# Side-chain swaps in a minibinder against the ribosome maturation factor RimM

Target, RimM from a Thermoleophilaceae bacterium: MPTQGRLVTAGRVGRPHGLDGSFKVERPEHALTIGTAVEVAGIERLVERRAGTAERPLVRLDGVGDRAGAEALRGELLLVRDAEAPANQAKEWLAADLEGCLVAGLGRVRRVVGAPSCDLLELEDGTLVPMISDAVVSIDLAERRIEVDRRFLGLEEEPG

Starting binder, 63 residues: SEEDEREELREEIIEMFQRYLRAYERSGKPSDENREDLREMVRQFNMMMRFLNDEPFFDEEVQ

The binder began with two helices laid against RimM. The first covered the target's strand residues Leu120, Leu128 and Pro130, while the second reached from Leu128 to Ile132, Phe152 and Leu153. RimM's Arg111 and Asp134 formed salt bridges at the edges.

All structures and binding effects described here were computed, not measured. Each design was made from, and compared with, the best one so far, called the parent. Swaps always refer to binder residues.

## 1. I14L and F17E

In the first helix, Ile14 rested on RimM's Leu128, and Phe17 on its Leu120, Leu128 and Pro130. The design ranked worse than the parent and had no reliable pose. A carboxylate on this nonpolar patch was a plausible cause, although the two swaps were not separated.

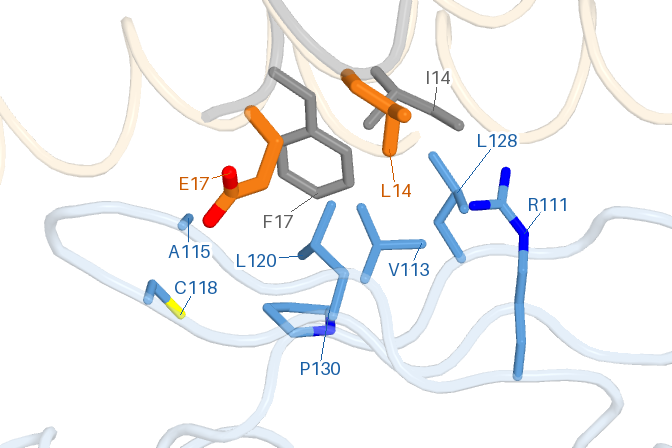
F17E and I14L near RimM's Leu120, Leu128 and Pro130, with old side chains in gray, new ones in orange and target residues in blue. The close-ups each come from a single predicted structure, whose polar contacts are dashed; the text counts only contacts that most of the models share.

## 2. Q18E and L38I

Gln18 in the first helix lay against the target's Leu120, and Leu38 in the second against its Ile132 and Phe152. Together, the swaps were predicted to weaken binding. The binder could not be placed with confidence; either the added charge or the altered branching might have disturbed packing.

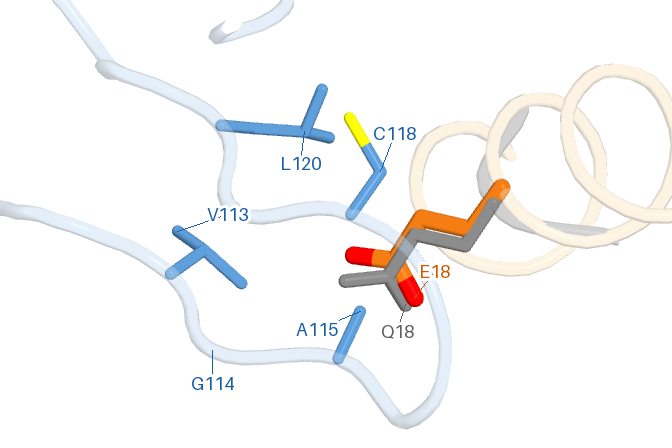
Q18E beside RimM's Val113, Cys118 and Leu120.

## 3. R22E

Arg22, in the first helix, touched Ser117 in a target loop. Reversing its charge left the ranking about the same, and the parent was kept. Glu22 met RimM's Pro116 instead, and the binder's Ile14 gained contact with Val113. Charge at position 22 apparently mattered little in this pose.

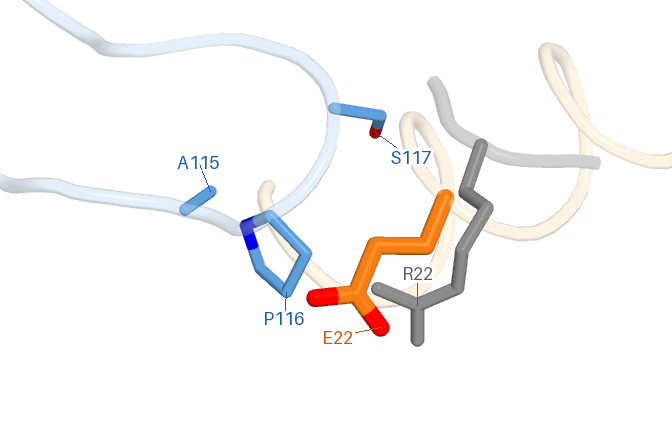
R22E next to RimM's Ala115, Pro116 and Ser117.

## 4. V42F

Val42 of the second helix sat on RimM's Pro130, Phe152 and Leu153. This design came out ahead in the prediction and became the parent.

Phe42 packed against Pro130 and Leu153 in a shifted pose. The binder's Gln18 now hydrogen-bonded to Asp119 and its Ile14 reached Val113, while its Leu21 traded Cys118 for Asp119 and its Leu38 left Phe152. The larger ring probably filled the hydrophobic surface better, though the repositioning may also have helped.

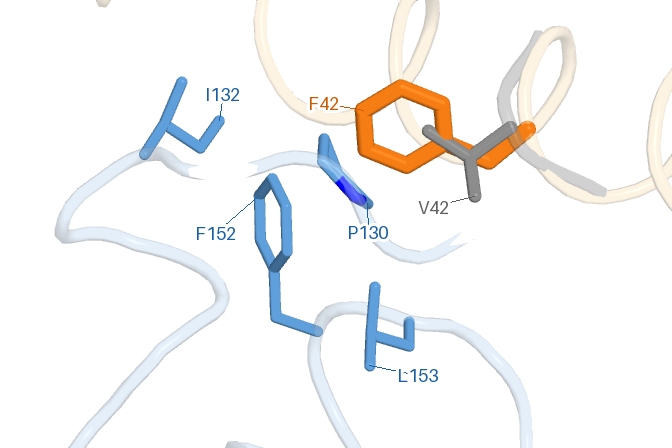
V42F among RimM's Pro130, Ile132, Phe152 and Leu153.

## 5. I14L and N46K

Ile14 now touched the target's Val113 and Leu128. Asn46, in the second helix, lay against Thr127 and Leu128 and hydrogen-bonded to the Leu128 backbone. The pair scored below the parent, with no dependable pose. Lysine may have been too long to preserve that bond, but Leu14 could also have contributed.

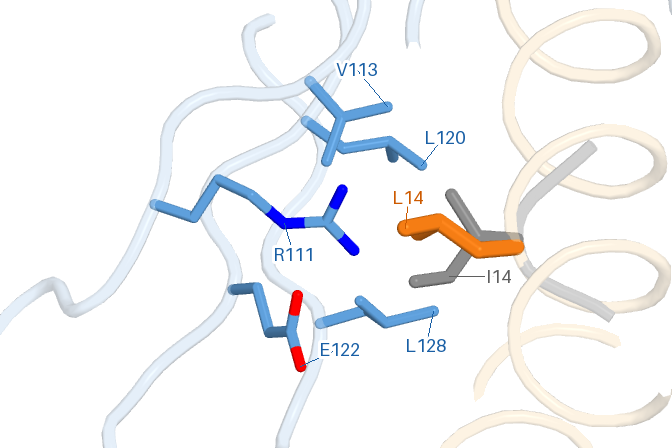
I14L near RimM's Val113, Leu120 and Leu128.

## 6. F17D

The ring of Phe17 covered RimM's Leu120 and Leu128. Replacing it was predicted to diminish binding greatly, and no credible pose emerged. This single swap suggested that the leucine patch needed nonpolar cover, which a short, charged aspartate could not supply. Glutamate in design 1 fitted the same explanation.

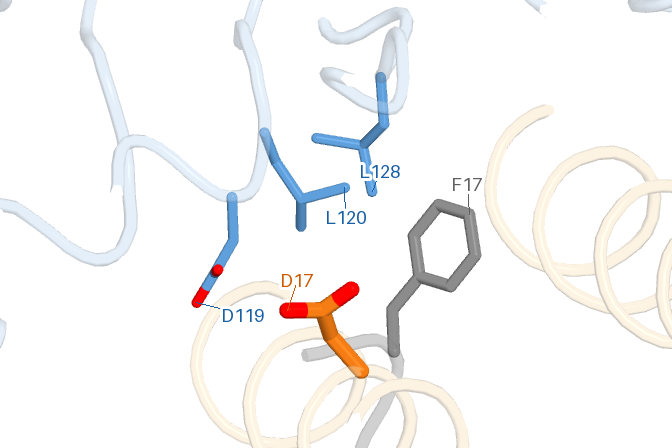
F17D beside RimM's Asp119, Leu120 and Leu128.

## 7. N46F and R50T

Asn46 held its hydrogen bond to the backbone of RimM's Leu128, while Arg50, a helical turn further on, only grazed Thr127. The design ranked far worse, and its placement was uncertain. Phenylalanine cannot make that side-chain bond, a likely cost, although the effect of Thr50 was not isolated.

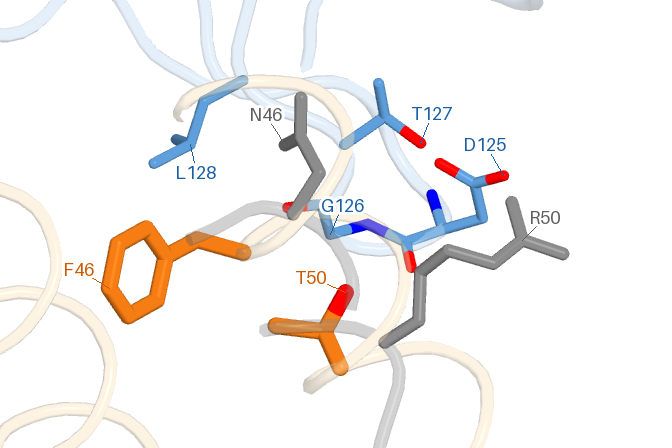
N46F and R50T along RimM's Asp125, Gly126, Thr127 and Leu128.

## 8. Q44K

Gln44, in the second helix, made no lasting contact with RimM. The design scored about level with the parent, which was retained. Lys44 also stayed clear of the target, probably explaining the tolerance, and the binder's Leu21 lost contact with Asp119.

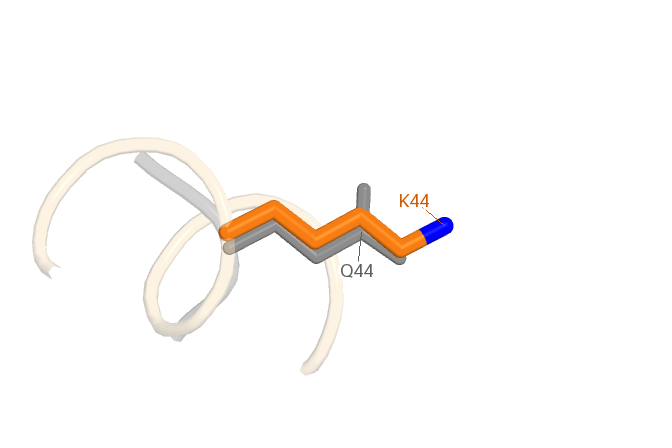
Q44K, with no target residue close enough to be drawn.

## 9. I14T and R19E

Ile14 packed on the target's Val113 and Leu128, whereas Arg19, in the same helix, had no consistent partner. The combination fell far behind in the prediction and yielded no trustworthy pose. Threonine would cover those nonpolar residues less well, but the charge reversal at position 19 may have shared responsibility.

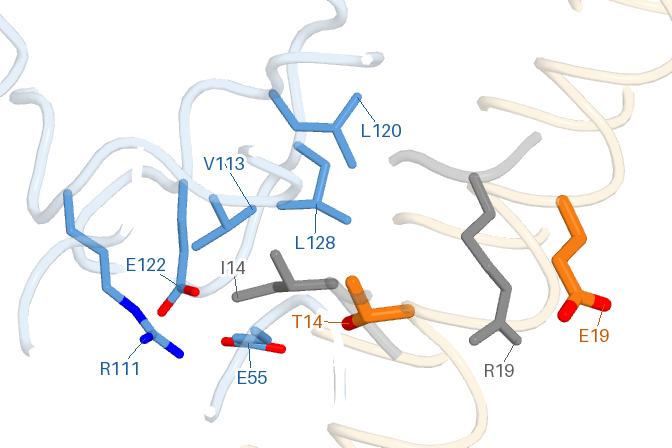
I14T and R19E with RimM's Glu55, Val113, Leu120 and Leu128.

## 10. R19M and E25T

Arg19 had no stable target contact. Glu25, further along the first helix, touched RimM's Ile132 and lay near the like-charged Asp119. Predicted binding was essentially unchanged, so neither swap was kept.

Met19 found no partner, and Thr25 only brushed Ile132. The pose shifted: the binder's Tyr24 met Ile132 and Asp134, its Asn53 hydrogen-bonded to Arg110, and its Arg22 lost packing on Asp119. Gains and losses may have cancelled.

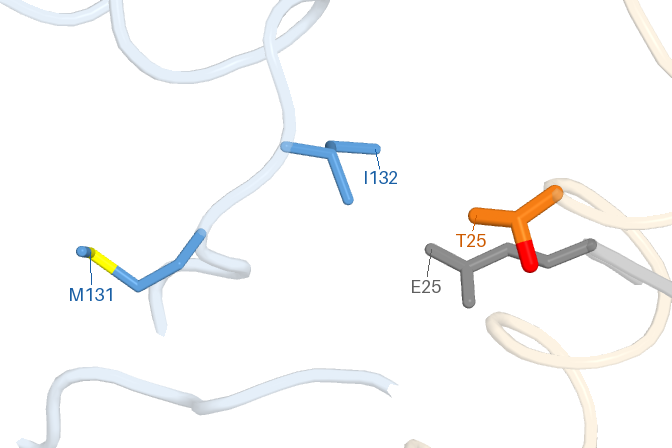
E25T beside RimM's Met131 and Ile132.

## 11. L21R and R22N

In the first helix, Leu21 lay against RimM's Asp119, Leu120 and Pro130, and Arg22 formed a salt bridge with Asp119. The swaps were predicted to strengthen binding, and both were carried forward.

Arg21 took over the salt bridge, hydrogen-bonded to the backbones of Asp119 and Met131, and extended the packing to Ile132. Asn22 hardly touched Asp119. Elsewhere, the binder's Arg10 paired with Glu122 while nearing the like-charged Arg110, its Glu25 no longer sat near Asp119, and its Asn53 lost a backbone bond to Asp125. Arginine seemed suited to position 21, with a nonpolar stem for packing and a tip for polar partners, though it did not arrive alone.

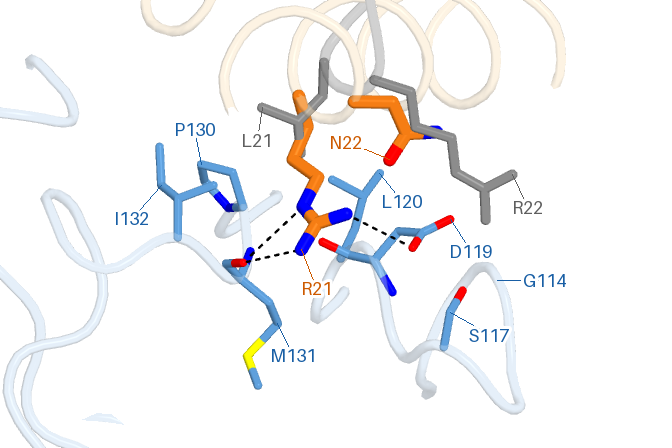
L21R and R22N near RimM's Asp119, Pro130, Met131 and Ile132.

## 12. Y24H

Tyr24, in the first helix, packed against the target's Ile132 and Asp134 and hydrogen-bonded to the latter. The histidine design scored below the parent. His24 kept no regular contact, and the pose shifted, taking the binder's Ile14 and Phe17 off Leu128. The smaller ring probably lacked the reach to secure this edge of the site.

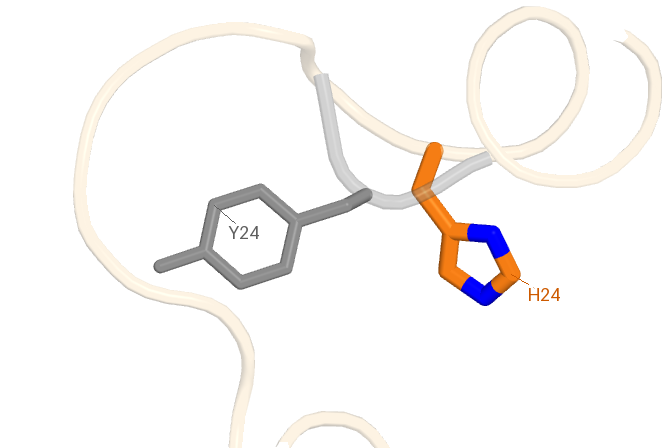
Y24H, with no target residue close enough to be drawn.

## 13. F45N

Phe45, in the second helix, had no persistent contact with RimM. The swap was predicted to boost binding substantially, and this design became the parent.

Asn45 did not engage the target either. The binder's Tyr20, Arg39 and Phe42 gained packing on Ile132, Gly154 and Leu153, respectively, while its Ile14 lost Val113. Removing the ring may have let the helices settle differently, but the contacts did not clearly explain so large a gain.

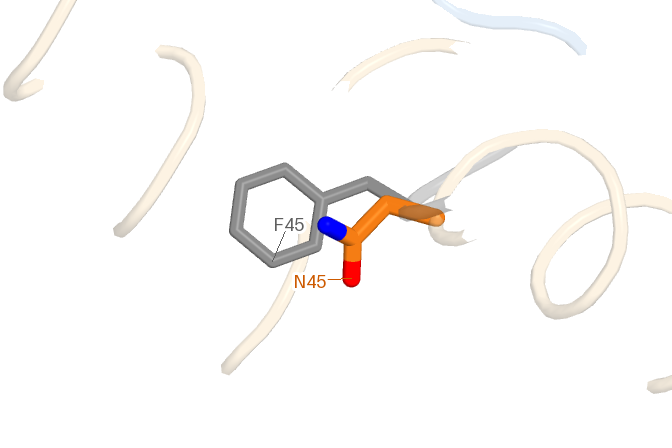
F45N, with no target residue close enough to be drawn.

## 14. R21L

Arg21 formed a salt bridge with RimM's Asp119, hydrogen-bonded to the Ser117 and Met131 backbones, and packed on Pro130 and Ile132. Restoring leucine ranked far worse and left the pose unresolved. Leucine had served in earlier parents, but alongside Arg22. With Asn22 there instead, Arg21 had probably become indispensable as the partner for Asp119 and the nearby backbone.

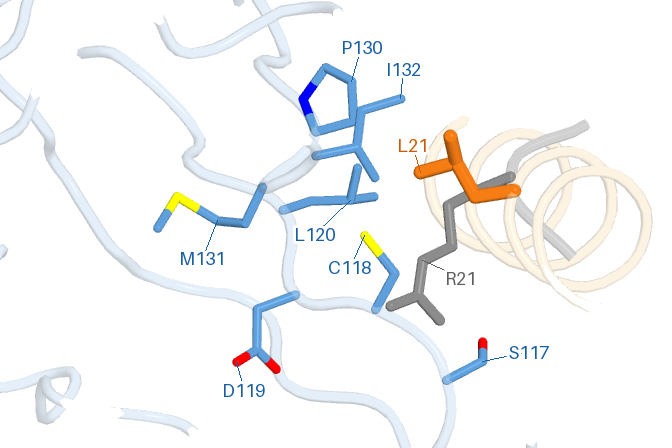
R21L among RimM's Ser117, Asp119, Pro130, Met131 and Ile132.

## 15. R26I and K29P

Arg26, late in the first helix, had no steady partner, and Lys29, in the following loop, just reached the target's Asp134. The design came out ahead in the prediction, and both swaps were kept. Ile26 skimmed RimM's Thr53, and Pro29 remained at the fringe of Asp134. These faint contacts did not account for the result; proline might have stiffened the loop, but neither swap was tried alone.

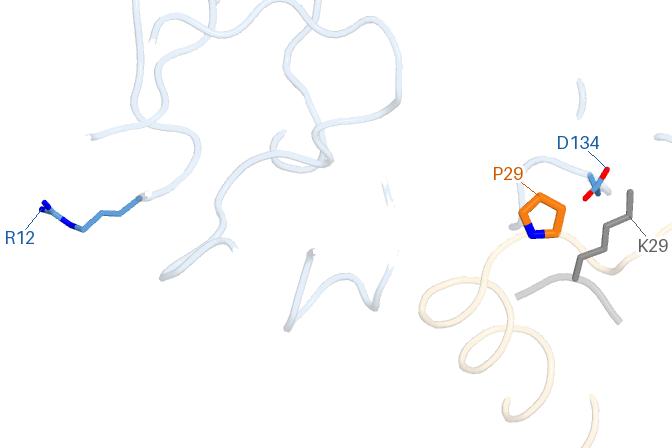
K29P with RimM's Arg12 and Asp134.

## 16. R10Y

Arg10, early in the first helix, formed a salt bridge with RimM's Glu122 while lying close to its Arg110 and Arg111. Tyrosine was predicted to weaken binding sharply, and no convincing pose was found. The salt bridge apparently outweighed any repulsion from the neighbouring arginines.

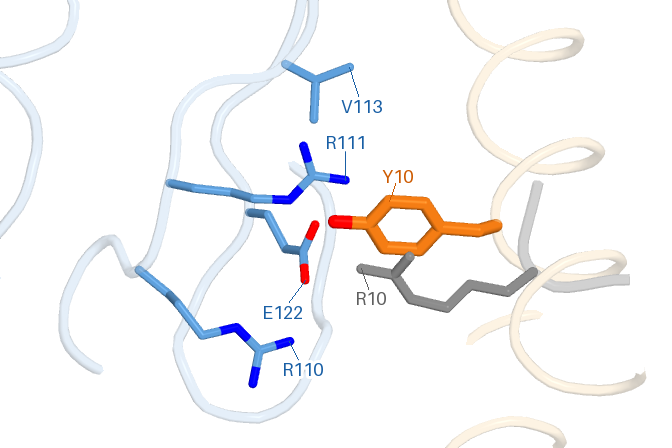
R10Y near RimM's Arg110, Arg111, Val113 and Glu122.

## The best design and what the predictions favor

Design 15 was the best overall, carrying L21R, R22N, R26I, K29P, V42F and F45N. It ranked far better than the starting binder, and its interface was predicted with confidence.

Final binder: SEEDEREELREEIIEMFQRYRNAYEISGPPSDENREDLREMFRQNNMMMRFLNDEPFFDEEVQ

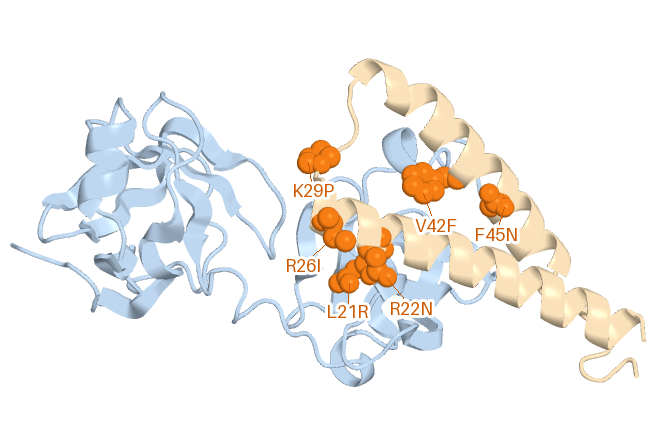
The whole final complex, with RimM in pale blue, the binder in pale orange and side chains that differ from the start as orange spheres.

The predictions favored a hydrophobic centre, with the binder's Phe17 over RimM's Leu120, Leu128 and Pro130, and its Phe42 against Pro130, Phe152 and Leu153. Around this, they favored long side chains able to reach the target's acidic residues: Arg10 for Glu122, Arg21 for Asp119 and nearby backbone, and Tyr24 for Asp134. Keeping the binder's Ile14 on Leu128 and its Asn46 bonded to that residue's backbone also appeared prudent, although both were changed only in paired swaps.

Away from direct contact, asparagine was strongly preferred to phenylalanine at binder position 45, Ile26 and Pro29 were favored as a pair, and position 44 tolerated lysine. The changes to avoid, by these predictions, were an acidic residue at binder position 17, a shorter ring at 24, and loss of the arginine at 10 or 21 once it had paired with a target carboxylate.